# Nanobody variants against a Microcystis plasmid stabilization system protein

The target was a plasmid stabilization system protein from Microcystis, possibly a single domain of it.

Target sequence: MSKIIFSPSARLDLKQVNSYLATKNPQAARNLKEKIQQACKKLAKFLNLGRRRDELIPSLRSFPVEDYLIFYFPLENGIEIARVVSGYRDLDTMFDLD

Starting nanobody, numbered sequentially along the chain: QVQLQESGGGLVQAGGSLRLSCAASGHTSDIDIMGWFRQAPGKEREFVGAIRLRSGSTSYADSVKDRFTISRDNAKNTVYLEMNNLKPEDTAVYYCAADDGFFDFIYYPENYEYWGQGTQVTVSS

The predicted pose of the binder on its target:
């Protein structure tokens, strides 16, 4: 019943991550895909499980999966995945903060 | 870039049958899921069913299960929606959608990258 939808940016993020991993280590790519999928299901059930990131964008939350962060917005009936990015990246530049 | 073209819509009496087609063209190599959504006036697009092109696995909304069948012809890059025992409640614009299908979250229109223009299905009582 809960929605799990991906923004255009998150779709691009996931294509990049999968393209990088699948050619080098296909099993790692499959494992990461499964972990991300399970995390999204958990976050849709427990909307406030991720860390608040209001300093980046109001209502944004983040949740770690391996070396990546899932950024999402709680919705009335689910979540919207905003970005899936390496945990080592400069978050301010990714969200165009002034 | 993928283009989708629906065909086969029309007017049919309740209890009748209709077959919709969706032909995909362009850069189709990464597409693994093709689905059907429908939208009645004043309502949001709703999931009807989908097929994974590589495996042939199908999924259907409960409201159409056992009446609608999705099939594929990969040589023609085409999927079909066979609609049987049609009801007035099935009246809607039917849309074909396609995506790479990376995750199993196939029920929401927001998760499909490519869309056709839609074909009208009208079921008279």

All structures and binding effects described here were computed, and only experiments could confirm them.

## 1. D104→Q and Y108→M

If D104→Q and Y108→M were made in CDR3, the nanobody was predicted to bind worse than the starting sequence. Q104 kept the backbone hydrogen bond to target Q37 but lost the one made by the aspartate side chain. M108 lost the tyrosine's hydrogen bond to the target S2 backbone and packed on target K3 and I4 instead of K3 and I5. Either loss could have mattered, and the starting design remained the parent sequence.

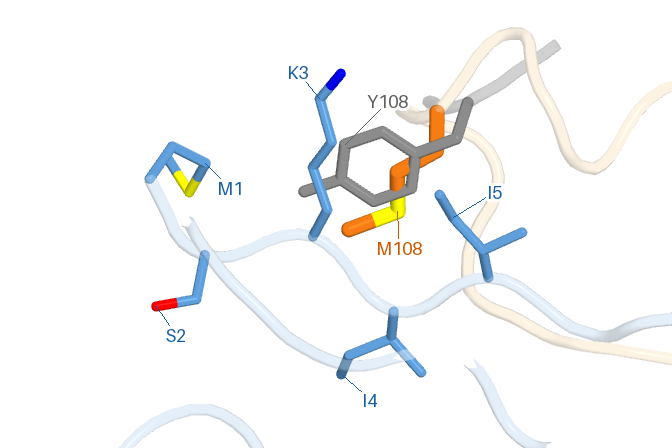
Y108→M beside target S2, K3, I4 and I5, with the old side chain in gray, the new one in orange and target residues in blue. These views use one predicted model apiece and draw its polar contacts as dashes; the discussion ignores those that don't recur across predictions.

## 2. Y108→I, N111→H and E113→S

Predicted binding after Y108→I, N111→H and E113→S was far worse than that of the parent sequence. The nanobody could not be placed reliably on the target. Its Y108 and N111 had hydrogen-bonded to the target's N-terminal backbone, and E113 had formed a salt bridge with target K15, but the effects of replacing them could not be separated.

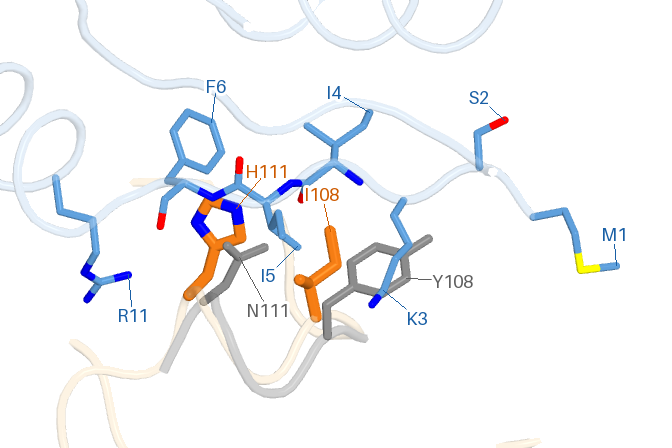
N111→H and Y108→I, overlaid on the parent's pose, near target M1 to F6 and R11.

## 3. N111→V

Carrying N111→V, the nanobody was predicted to bind far worse than the parent sequence. No dependable binding mode emerged. The asparagine had hydrogen-bonded to the backbone of target I4 and F6, in a strand. Valine is similar in size but has no side-chain amide, which suggested that this polar pairing anchored the loop.

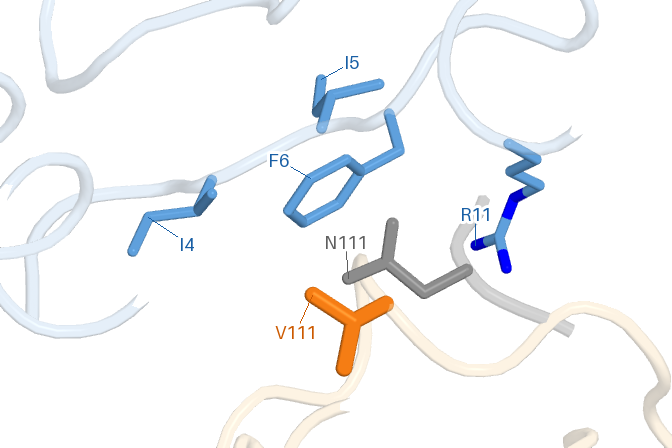
N111→V with target I4, I5, F6 and R11.

## 4. Y108→D

When Y108→D was tried, modelled binding dropped. The tyrosine had lain against target K3 and I5 and hydrogen-bonded to the S2 backbone, whereas aspartate only grazed K3 and I4. Nanobody N111 also lost its packing on target I5. The short side chain probably lacked the necessary reach, and it formed no compensating salt bridge with the nearby lysine.

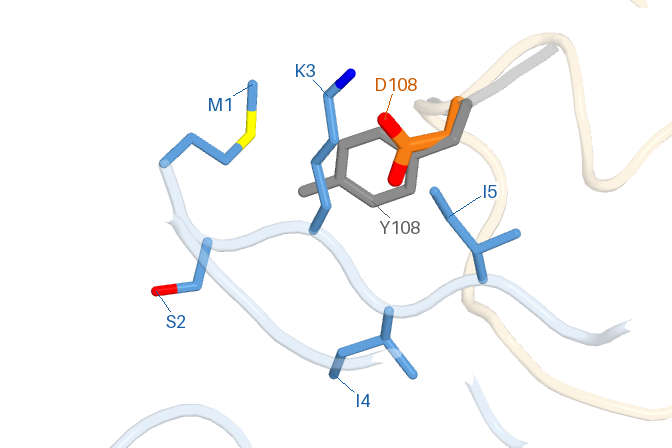
Y108→D beside target M1 to I5.

## 5. D100→S

Once D100→S was introduced, the predicted interaction persisted essentially unaltered. The aspartate had only brushed target K15, and serine made no lasting contact. Neither small side chain appeared to contribute much, and the parent sequence was retained.

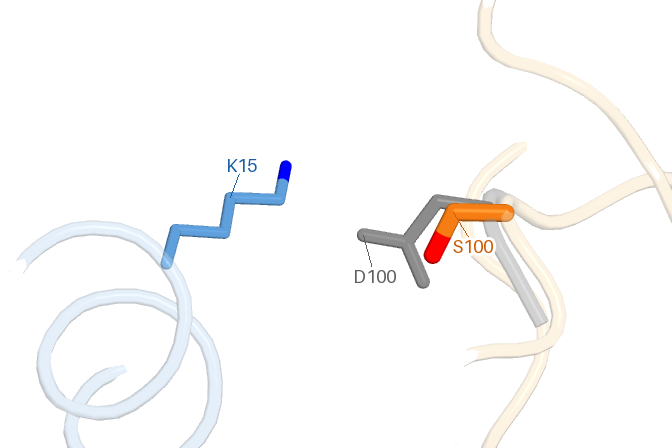
D100→S with target K15.

## 6. F103→S, F105→V and N111→L

Once F103→S, F105→V and N111→L were in the sequence, predicted affinity was much lower. The variant had no trustworthy pose. In the parent, F103 had packed on target F6, L14, K33, I36 and Q37, and F105 on target I4, F6, Q37, C40 and K41. Removing both rings sacrificed much hydrophobic surface, although variant 3 suggested that losing N111 could have been enough.

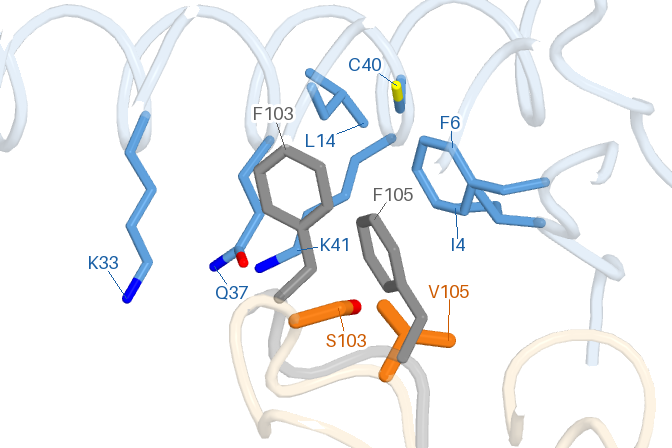
F105→V and F103→S, overlaid on the parent's pose, with target I4, F6, L14, K33, Q37, C40 and K41.

## 7. Y112→R and E113→L

If Y112→R and E113→L were made, the nanobody was expected to bind far worse. Its position on the target became uncertain. Y112 had lightly touched target R11, and E113 had paired with target K15. Adding a positive charge and removing a negative one beside these basic residues plausibly caused repulsion, but neither mutation was tested alone.

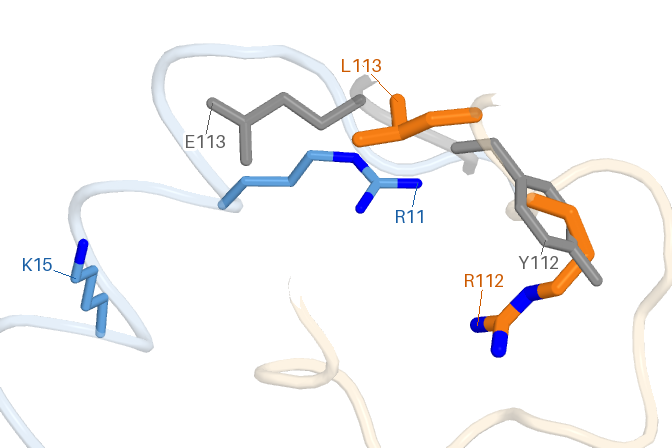
E113→L and Y112→R near target R11 and K15.

## 8. F103→V and N111→F

Computed binding after F103→V and N111→F was far worse than that of the parent sequence. With no reliable complex, the new contacts could not be read. Position 103 lost hydrophobic bulk, while position 111 traded its strand-binding amide for a large ring. The result fitted a need for N111 but left the effect of valine at 103 open.

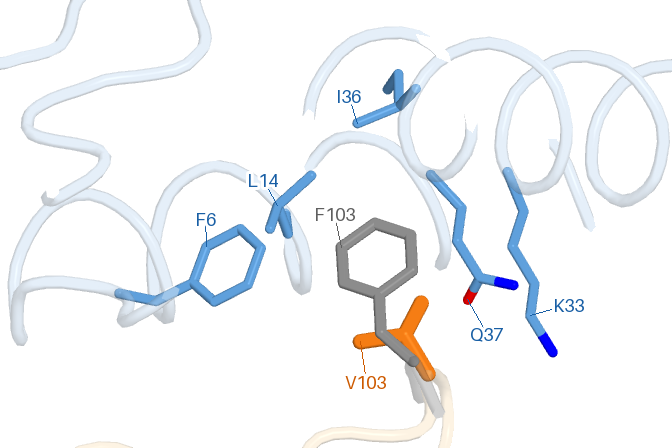
F103→V, overlaid on the parent's pose, among target F6, L14, K33, I36 and Q37.

## 9. D100→W and F102→W

Carrying D100→W and F102→W, the nanobody was predicted to bind better than the parent sequence. Where aspartate had hardly reached the target, W100 lay against L14, K15 and N18 of a target helix. W102 kept the phenylalanine's contacts with target N18 and K33, adding packing on L14 and a hydrogen bond to N18, which an indole NH allows. Nanobody D104 lost its side-chain hydrogen bond to target Q37.

Broader coverage of the helix probably explained the gain, though neither tryptophan could be credited separately. Both entered the new parent sequence.

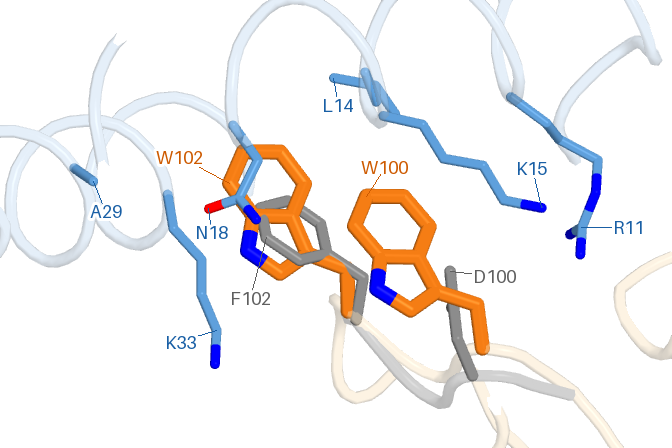
F102→W and D100→W with target L14, K15, N18 and K33.

## 10. F105→H

When F105→H was tried, modelled binding dropped sharply. Histidine still touched target I4 and K41 but no longer packed on F6, Q37 or C40. Nanobody D104 and Y108 lost hydrogen bonds, and E113 lost a salt bridge, here with target R11. The smaller, more polar ring seemed a poor match for this largely hydrophobic site between strand and helix.

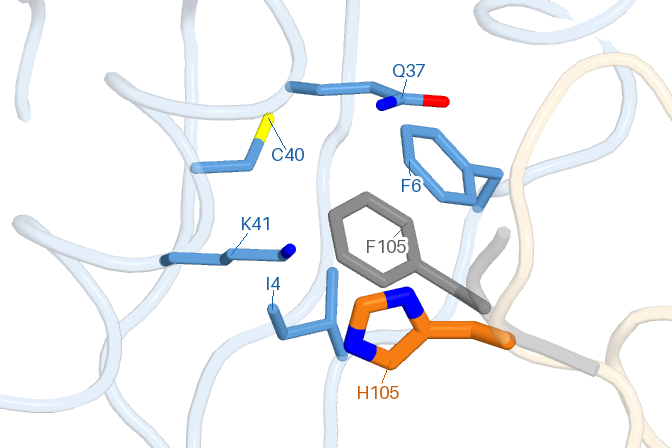
F105→H among target I4, F6, Q37, C40 and K41.

## 11. F105→L

Once F105→L was introduced, the predicted interaction weakened greatly. Leucine retained target I4 and F6 on the strand but lost Q37, C40 and K41 on the helix, and the same polar contacts disappeared elsewhere as with histidine. Hydrophobicity alone was apparently insufficient: spanning the site seemed to need phenylalanine's size and flat shape.

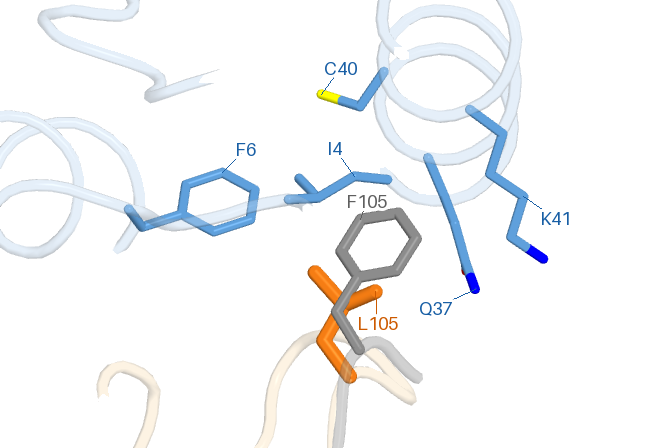
F105→L among target I4, F6, Q37, C40 and K41.

## 12. F103→I and N111→R

Once F103→I and N111→R were in the sequence, computed affinity was much lower. No convincing pose was found. Isoleucine kept position 103 hydrophobic, whereas arginine removed the strand-binding amide and may have put positive charge near target R11. The mutations were not separated, but the outcome matched every earlier replacement of nanobody N111.

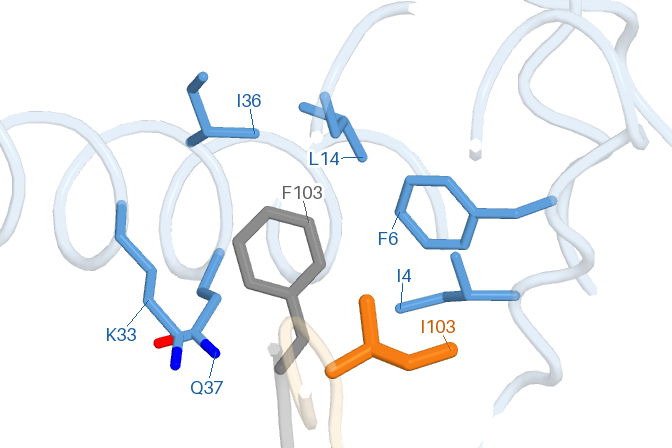
F103→I with target I4, F6, L14, K33, I36 and Q37.

## 13. F103→V

If F103→V was made alone, the nanobody was predicted to bind about equally well. Valine kept target F6 and Q37 but gave up L14, K33 and I36. Nanobody W102 now reached target I36, perhaps compensating, and E110 gained a backbone hydrogen bond to target R11 as E113 lost its salt bridge there.

This tolerance pointed toward N111→F as the problem in variant 8, although that variant lacked the new tryptophans. Valine was not carried forward.

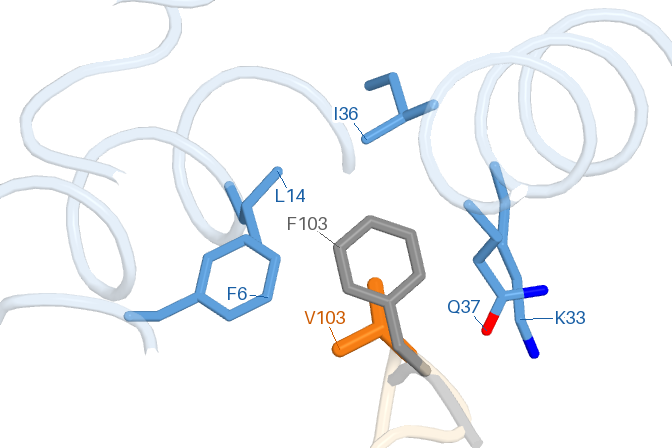
F103→V among target F6, L14, K33, I36 and Q37.

## 14. F103→L, Y108→E and E110→R

Predicted binding after F103→L, Y108→E and E110→R was better than that of the parent sequence. L103 kept the phenylalanine's contacts except target I36, which nanobody W102 picked up, and D104 regained its side-chain hydrogen bond to target Q37. E108 retained only the packing on target I5. R110 also stayed against I5, but replaced a salt bridge to target K3 with a close approach of like charges.

These mixed changes did not clearly explain the improvement. All three mutations passed into the parent sequence.

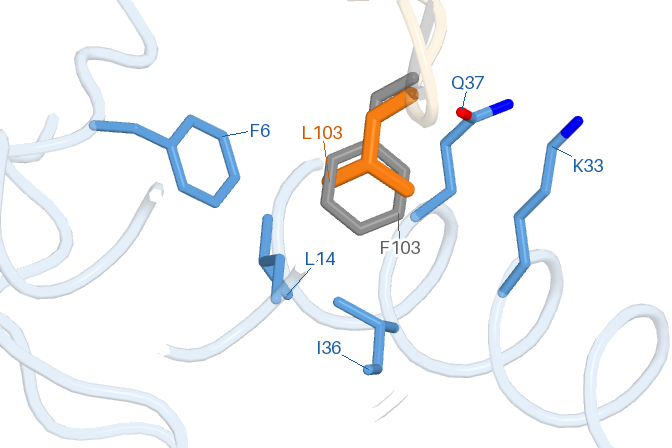
F103→L among target F6, L14, K33, I36 and Q37.

## 15. L103→M, E108→D and R110→E

Carrying L103→M, E108→D and R110→E, the nanobody was predicted to bind far worse than the parent sequence. M103 added contact with target I36, D108 stayed on target I5, and E110 restored the salt bridge to target K3. Meanwhile, nanobody W102 lost target I36 and D104 lost its side-chain hydrogen bond to target Q37.

Methionine may have displaced the tryptophan, and aspartate at 108 had already fared poorly against tyrosine. The contacts did not, however, account for so large a drop.

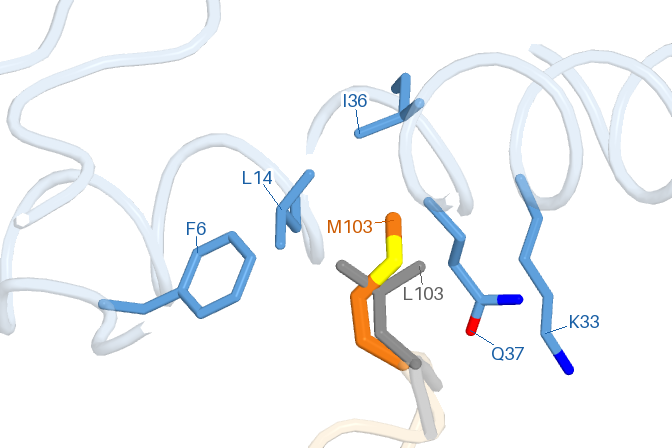
L103→M among target F6, L14, K33, I36 and Q37.

## 16. W100→Y

When W100→Y was tried, modelled binding rose. Tyrosine gave up target L14, kept packing on K15 and N18, and added a hydrogen bond to N18. Nanobody D30, in CDR1, gained packing and a salt bridge with target K15 as E113 lost its own bridge to that lysine.

These gains apparently outweighed the loss of hydrogen bonds from D104 to target Q37 and from the N111 backbone to target R11, and the approach of CDR2 residue R52 to the similarly charged target K33. The mutation was kept.

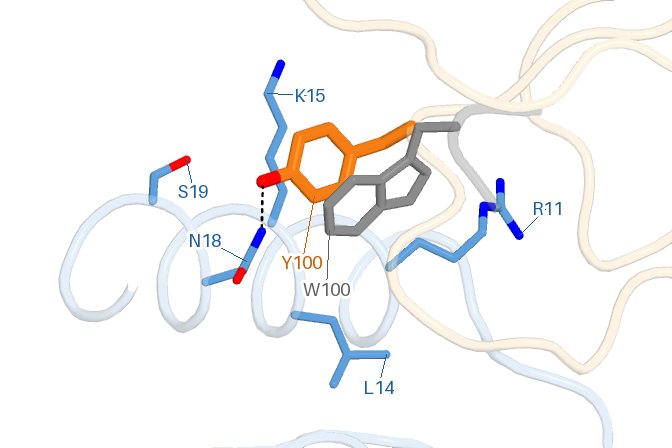
W100→Y with target R11, L14, K15, N18 and S19.

## The resulting design and the target's preferences

Variant 16 was the best design overall and was predicted to bind far better than the start. It carried D100→Y, F102→W, F103→L, Y108→E and E110→R.

Final sequence: QVQLQESGGGLVQAGGSLRLSCAASGHTSDIDIMGWFRQAPGKEREFVGAIRLRSGSTSYADSVKDRFTISRDNAKNTVYLEMNNLKPEDTAVYYCAADYGWLDFIYEPRNYEYWGQGTQVTVSS

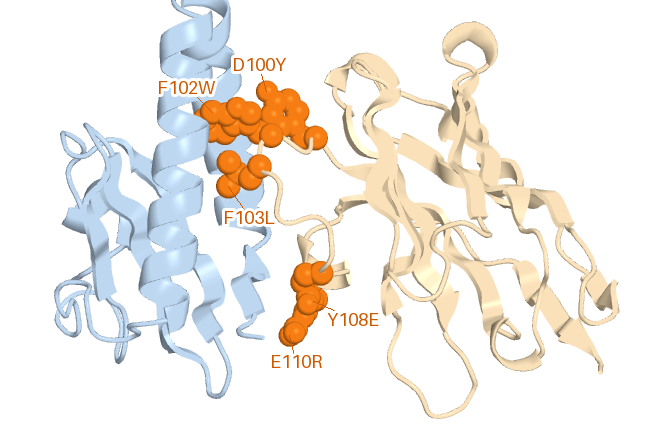
The whole final complex, with the target in pale blue, the nanobody in pale orange and side chains that differ from the start as orange spheres.

The predictions favored an interface carried by CDR3, with asparagine at 111 to hydrogen-bond to the target strand and phenylalanine at 105 to span strand and helix. They also favored aromatic side chains able to form hydrogen bonds at 100 and 102, where tyrosine and tryptophan both engaged target N18. Position 103 was more permissive, accepting phenylalanine, valine or leucine alongside W102.

Acidic nanobody residues D30, D99 and E113 complemented target R11 and K15 in the final model. Charge pairing was a poorer guide near target K3, and E108 and R110 were favored only as a set with L103. The predictions argued against replacing N111, putting histidine or leucine at 105, shortening 108 to aspartate and, less certainly, making positions 112 and 113 more positive.